The target is a TonB C-terminal domain-containing protein from Stenotrophomonas, possibly just one domain of it. Its binding site is a patch of strands and adjoining loops.

Target sequence: MAVVCVVLVGCTGKAVRTGVAHEMILPEGAERTEVEDKQRFVMALPYRQPLPAYPAGGTALAAQLPVCVEFVVGEDGAVHSPRLLEGVPDCVAASQSGITPFVDAALAAVAQWQFFGAGMCTWQQEEAECSDGRAQVAPLAIRLSYRFRFHAGRAVAMERR

Starting minibinder, 63 residues: KFFDLKDEEEFEELFEEIEEALEKGDFKEILELIFQVRNKPKYFDELVKRFDKLKRKYKKKKK

Predicted complex (target, then binder):
């Protein structure tokens, strides 16, 4: 696997885009947080996740900028209501100067994401599992959060020829 | 319905069921079918490619 190096940022290409934060949220209501033995929550599964475009001229900020977004994955797998997630450690505040292009890039990216939706899987047979075809699946809309780290790679890439 | 996915023929049958479910808007059925294939990389990759095309085609029935 030659994930190693492209020229300037080859070695850092994967590291630059690793700012993923994922929080699982069960259906609301503390009264239904338990999952029974013949029941499993199955998380939404992304199958298309374009990365945010790095804003032109955006490298003037910090070495890394953690932009966090929140959205709902509907029962149909589409993303709804993407917004900036504030008030979480290691997430940029909306009041911070110069972040708008990065926030816009992150929101534009998640708006294009596609998932197979989440579901609550239930089965009757002791040895059965969600994947064996006899399970029943109840689709669920869920709220997900992701952290994008925008890295400029400026310390190295700027001086390499 | 359970698909063993032993060969290409069974995958085609599974995908036909997904097409029918999508036309009906039966997301429950779609998920049940997808759960059967998501651990089989060869078929899952093909399913994703075809499903993406099918969804775009359905969307272009503009009104």
């Amino acid at each position: 696997m030659a994930v190693v190096c492209v020229v300037l940022v080859g070695c850092t290409g994967k590291a630059v885009r690793t700012g993923v934060a994922h929080e699982m949220i069960l259906p609301e209501g503390a009264e239904r947080t338990e999952v029974e033995d013949k029941q499993r929550f199955v998380m939404a599964l992304p199958y298309r996740q374009p990365l945010p475009a790095y804003p032109a001229g955006g490298t003037a900020l910090a070495a890394q900028l953690p932009v966090c977004v929140e959205f709902v994955v509907g029962e149909d797998g589409a993303v709804h209501s993407p917004r900036l997630l504030e008030g979480v450690p290691d997430c940029v505040a909306a009041s911070q100067s110069g972040i708008t292009p990065f926030v816009d890039a992150a929101l534009a990216a998640v708006a294009q994401w596609q998932f197979f939706g989440a579901g609550m899987c239930t089965w009757q047979q002791e040895e059965a599992e969600c994947s064996d075809g006899r399970a029943q699946v109840a689709p669920l809309a869920i709220r997900l959060s992701y952290r994008f780290r925008f890295h400029a790679g400026r310390a190295v890439a700027m001086e390499r020829r | 319905k359970f698909f063993d996915l032993k060969d290409e023929e069974e995958f085609e049958e599974l995908f036909e069921e997904i097409e029918e479910a999508l036309e009906k808007g039966d997301f429950k059925e779609i998920l049940e079918l997808i759960f059967q294939v998501r651990n089989k990389p060869k078929y899952f990759d093909e399913l994703v490619k075809r499903f993406d095309k099918l969804k775009r085609k359905y969307k272009k029935k503009k009104k």

The binder's second helix lies against target Phe116, Val137 and Pro139, while its third faces Leu45, Tyr47, Arg48 and Phe116. All structures and outcomes here are computed rather than measured, and real binding may differ. Each variant is made from the incumbent, the best design so far, and mutations always refer to the binder.

Binder Lys28, in the second helix, hydrogen-bonds to target Gln136 and rests on Val137 and Pro139. Introduced into the starting design, K28M is predicted to impair binding. The variant cannot be placed reliably on the target. Methionine has no charged, hydrogen-bonding tip, which may explain the loss.

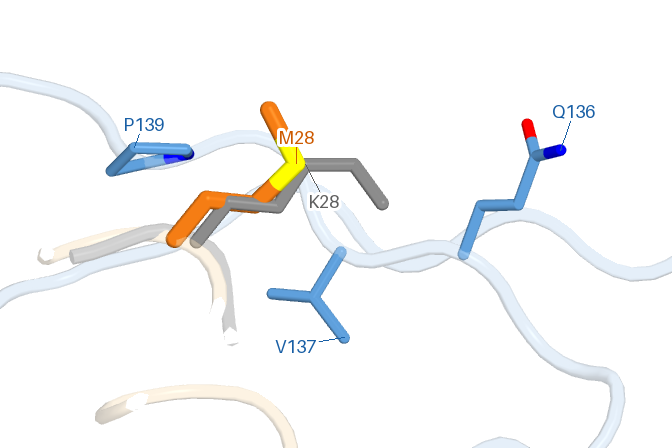
K28M beside target Gln136, Val137 and Pro139, with the old side chain gray, the new one orange and target residues blue. Dashes in these pictures mark polar contacts in a single prediction; the text follows the consensus of the predictions, so the two can differ.

F51V shrinks a third-helix residue that lies against target Tyr47 and Phe116. The computed result is a loss relative to the incumbent. No dependable complex emerges, and valine is probably too short to span these aromatic rings.

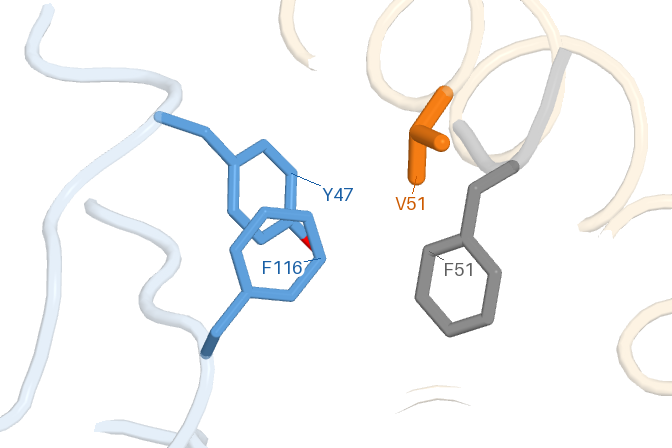
F51V beside target Tyr47 and Phe116.

Binder Leu31 nestles among target Phe116, Gly117, Val137 and Pro139. Following L31Q, the design is expected to bind more weakly. Its placement becomes uncertain, plausibly because a polar amide is costly to bury in such nonpolar surroundings.

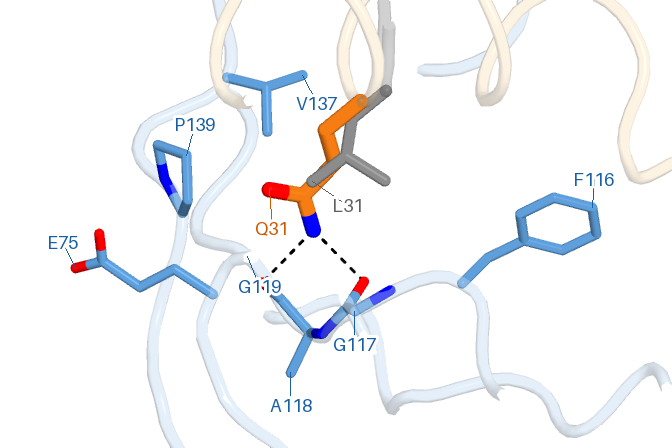
L31Q among target Phe116, Gly117, Val137 and Pro139.

Binder Val48, in the third helix, touches target Tyr47 and Phe116. The V48K mutation boosts predicted binding, and this variant becomes the incumbent. Lysine touches the same rings, so the contacts alone do not explain the gain. Its hydrocarbon stem may stand in for valine while its charge reaches water.

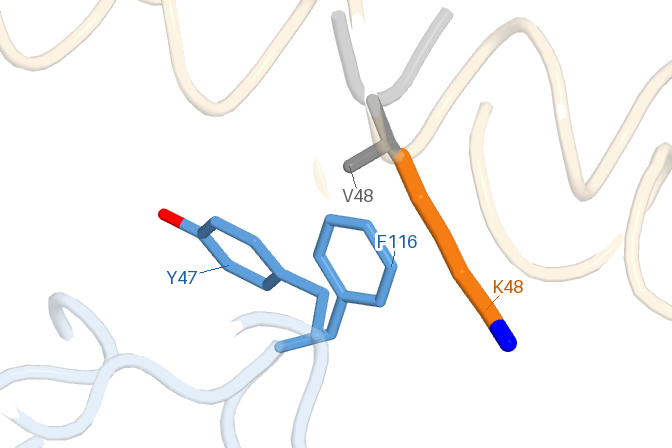
V48K against target Tyr47 and Phe116.

The next variant combines E32D and F35D in the second helix. Binder Glu32 touches target Gln136 and Val137 and hydrogen-bonds to the latter's backbone, while binder Phe35 covers target Val42, Cys130 and Val137. The modelled result is a large loss, with no trustworthy placement. Both the shorter reach at 32 and a charge on a nonpolar patch at 35 could contribute.

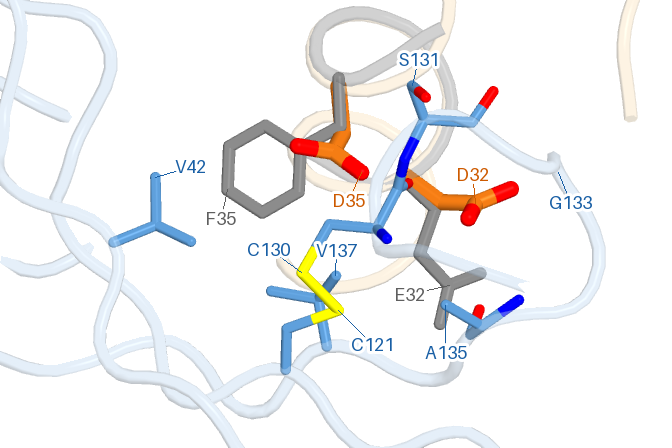
E32D and F35D laid onto the earlier design's pose, near target Val42, Cys130 and Val137.

F35N changes the same phenylalanine, this time alongside K55D, which replaces a third-helix lysine hydrogen-bonded to the backbone of target Asp76. Following these mutations, the design is expected to bind far more weakly. Binder Asn35 hydrogen-bonds to the target's Cys130 backbone but leaves Val42, and binder Asp55 bonds to target Tyr47 and forms a salt bridge with Arg48. Binder Arg38 gains contacts, while Lys48 loses target Phe116. The new polar links apparently fail to repay what is lost, though neither mutation can be blamed alone.

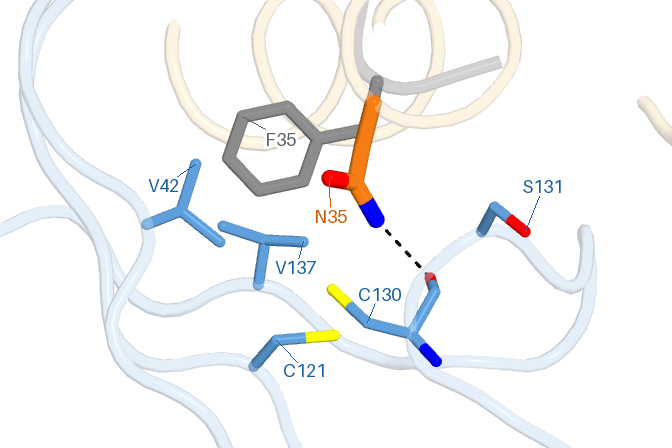
F35N near target Val42, Cys130 and Val137.

Binder Arg56, in the third helix, sits near another positive charge, target Arg48. Swapped into the incumbent, R56Y impairs predicted binding. Tyrosine finds no lasting partner on the target. Removing a repulsion would ordinarily help, so the contacts leave this result unexplained.

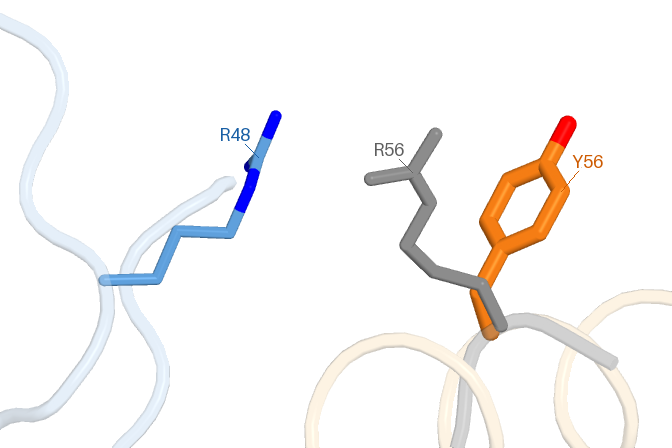
R56Y near target Arg48.

E32A removes the carboxylate that bonds to the backbone of target Val137. The computed result is a loss relative to the incumbent. Alanine still touches Val137 but cannot make the hydrogen bond, a likely cost. Contacts also shift elsewhere, with gains at binder Phe35 and Arg38 and losses at Asp52 and Lys55.

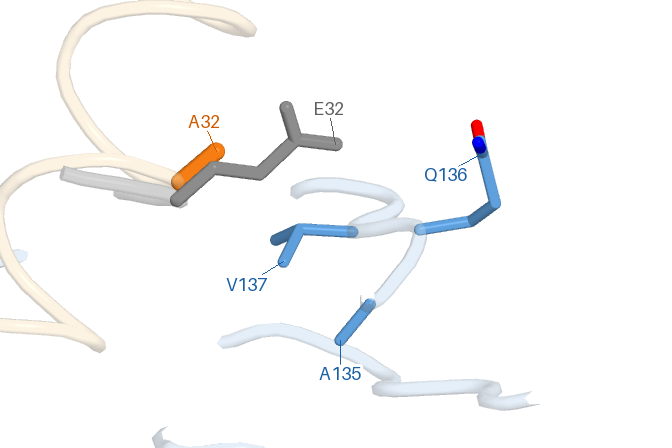
E32A beside target Ala135, Gln136 and Val137.

Binder Asp52, in the third helix, lies against target Tyr47 and forms a salt bridge with Arg48. Following D52N, binding is predicted to weaken. Asparagine keeps both neighbors but not the salt bridge, and binder Lys55 loses its bond to target Asp76. Since the side chain's shape hardly changes, its charge is probably what matters.

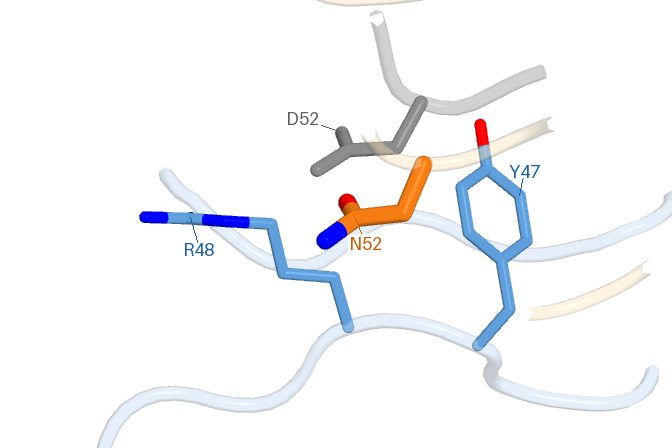
D52N beside target Tyr47 and Arg48.

E32Q makes a similar acid-to-amide exchange at the glutamate bonded to target Val137. In the model, it impairs binding. Glutamine still touches Val137 but bonds to the backbone of target Ala135 instead, suggesting that equal length is not enough to reproduce glutamate's interaction.

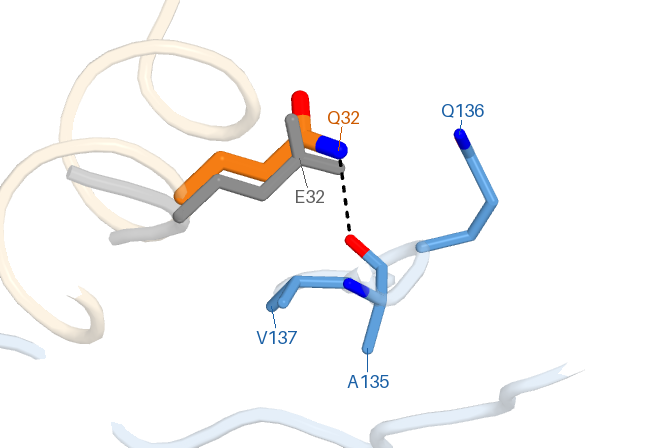
E32Q beside target Ala135, Gln136 and Val137.

I34V trims a methyl group from a second-helix residue resting on target Phe116. The predicted result is a gain, and the mutation joins V48K in the incumbent. Valine keeps the Phe116 contact, while binder Lys55 lets go of target Asp76. The smaller side chain may let the helix settle better, but the contacts show no clear cause.

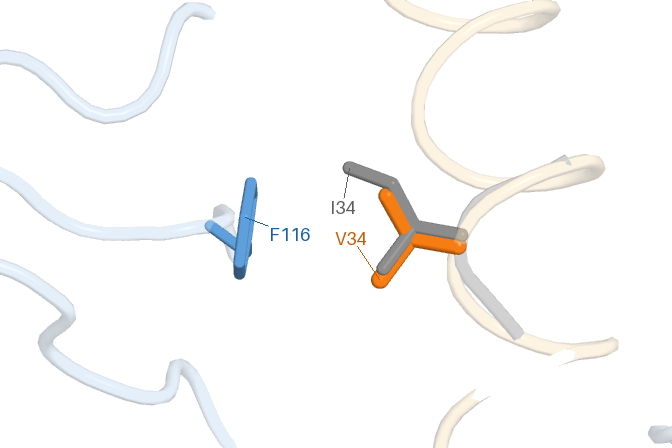
I34V against target Phe116.

K28P and F35I together replace the lysine that meets target Gln136 and Pro139 and the ring covering Val42, Cys130 and Val137. This variant is expected to bind more weakly. Proline retains only Pro139, isoleucine trades Val137 for target Ser131, and binder Leu31 slips off Pro139. The missing hydrogen bond, proline's constraint on the helix or the lost ring could each be responsible.

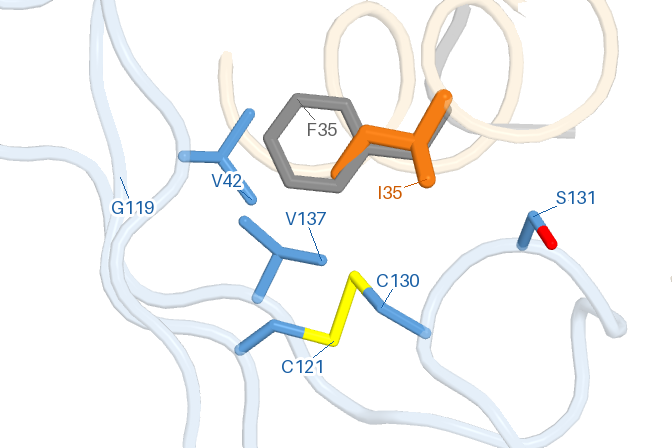
F35I near target Val42, Cys130, Ser131 and Val137.

Binder Gln36, in the second helix, rests on Gly133 in a target loop. Placed in the incumbent, Q36R impairs modelled binding. Arginine only grazes target Ser131 and Gly133, although binder Phe27 picks up target Glu75. The longer, charged side chain seems to fit this loop less well.

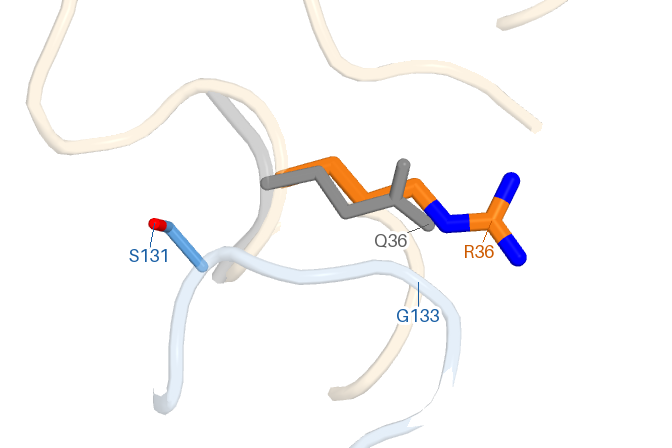
Q36R near target Ser131 and Gly133.

E32D now appears alone, shortening the acid that lies on target Val137 and bonds to its backbone. The computed result is a large loss. Aspartate keeps the hydrogen bond but not the packing, while binder Leu31 loses target Phe116 and binder Gln36 loses target Gly133. Making the bond with a shorter arm may pull the helix out of position.

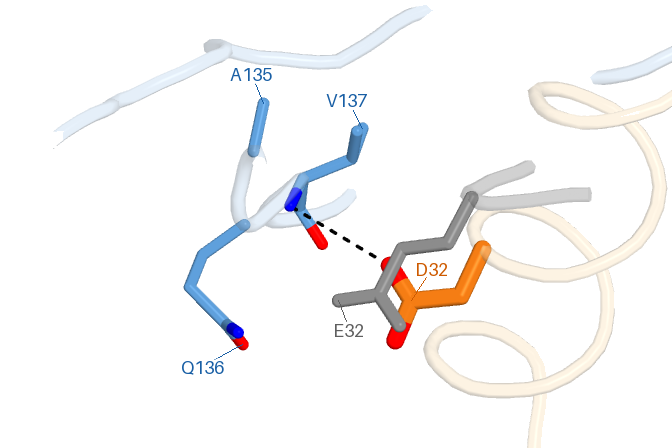
E32D beside target Ala135, Gln136 and Val137.

Binder Val34 sits against target Phe116. Following V34E, the design is predicted to bind far more weakly. No reliable arrangement is found, probably because a carboxylate pressed against a nonpolar ring sheds water without gaining a partner.

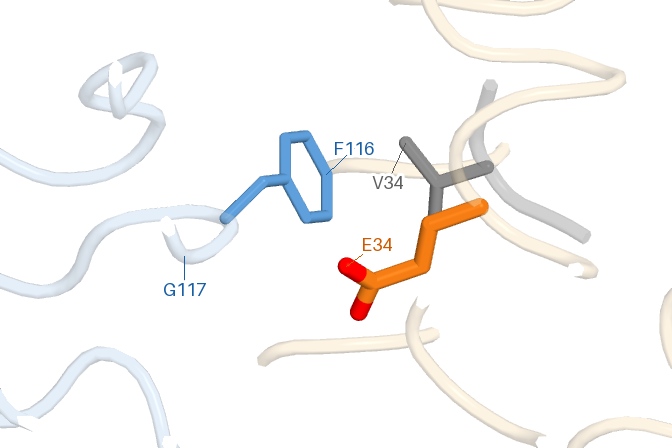
V34E near target Phe116 and Gly117.

K28I puts a branched hydrocarbon where lysine bonds to target Gln136 and touches Pro139. The mutation severely impairs predicted binding and leaves the binder's position unresolved. As with methionine, the loss of a long side chain with a charged end is a plausible cause.

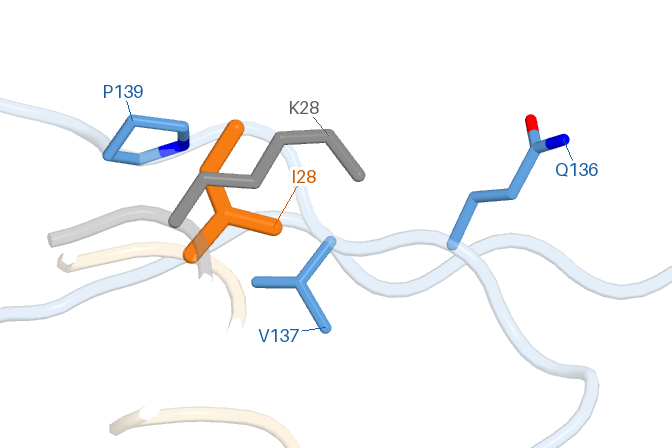
K28I beside target Gln136, Val137 and Pro139.

F35Y adds a hydroxyl to the ring lying on target Val42, Cys130 and Val137. The modelled result is a gain, and the mutation is carried forward. Tyrosine preserves those contacts, reaches target Cys121 and hydrogen-bonds to the backbone of Gly119. The benefit likely comes from adding a polar anchor without giving up aromatic packing.

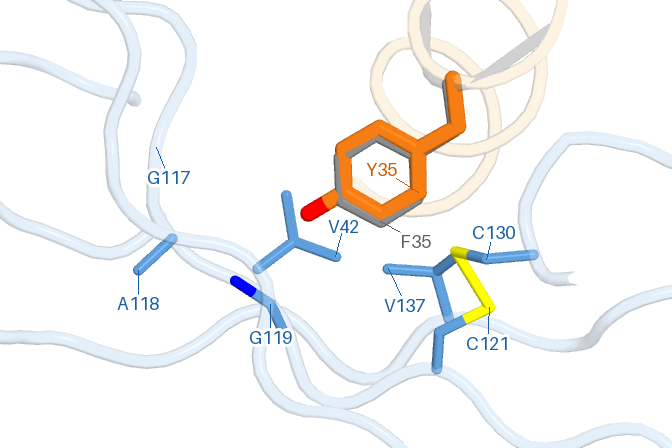
F35Y among target Val42, Gly119, Cys121, Cys130 and Val137.

F2H alters a binder loop residue touching target Asp132, and the accompanying K59E reverses a third-helix charge that has no stable target partner. Following both, the design is expected to bind more strongly and becomes the incumbent. Histidine merely brushes target Asp132 and Gly133, whereas glutamate forms a salt bridge with target Arg48. Binder Arg38, Lys55 and Arg56 also settle against target Val42, Tyr47 and Arg48, respectively. The salt bridge is an attractive explanation, but neither mutation is tested alone.

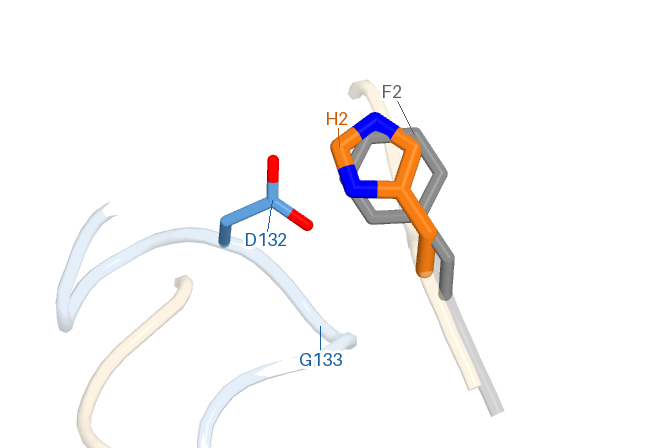
F2H near target Asp132 and Gly133.

Binder Phe44, in the third helix, contacts target Leu45 and Phe116. Swapped into the incumbent, F44W leaves predicted binding about the same and is not retained. Tryptophan keeps both partners, while binder Arg38 loses target Val42 and binder Leu47 loses Phe116. Any benefit of the larger ring may be offset by these losses.

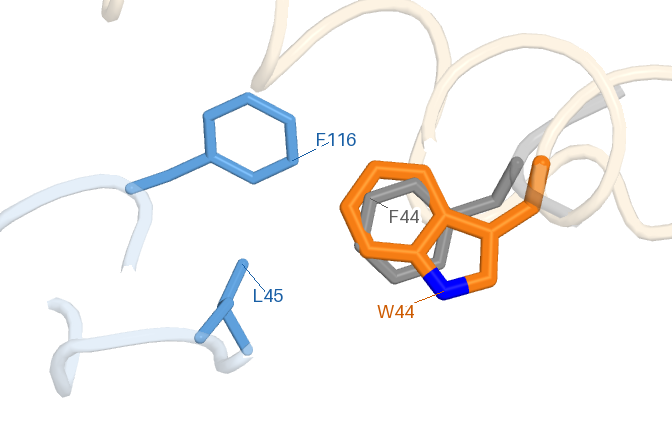
F44W against target Leu45 and Phe116.

The best design overall carries F2H, I34V, F35Y, V48K and K59E. It is predicted to bind far better than the starting design, and its interface is modelled with confidence.

Final sequence: KHFDLKDEEEFEELFEEIEEALEKGDFKEILELVYQVRNKPKYFDELKKRFDKLKRKYEKKKK

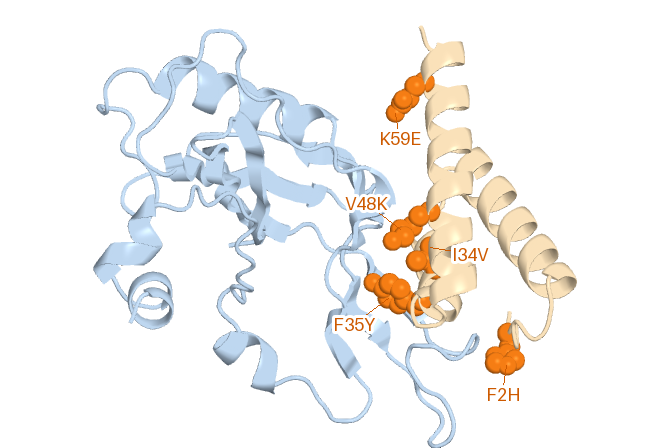
The final complex, with the target pale blue, the binder pale orange and the mutated side chains as orange spheres.

Against this target, the predictions favor a nonpolar core around Phe116, supplied by binder Leu31, Val34, Phe44, Leu47 and Phe51. Valine is preferred to isoleucine at 34, and tryptophan is tolerated at 44. Binder position 35 does best with tyrosine, which covers target Val42, Cys130 and Val137 while bonding to the Gly119 backbone.

Around that core, the favored binder has glutamate at 32 to reach the target's Val137 backbone, glutamine at 36 against Gly133, and lysine at 48 along target Tyr47. Lysine is also preferred at 28, although its bond to target Gln136 is absent from the final model. Target Arg48 is best met by aspartate at 52, and possibly by glutamate at 59 as well.

The predictions argue against putting polar or charged groups at binder positions 31 and 34, shrinking Phe51, shortening Glu32, neutralizing Glu32 or Asp52, and exchanging Arg56 for tyrosine. Removing the ring at 35 also looks unfavorable, though that evidence comes only from paired mutations.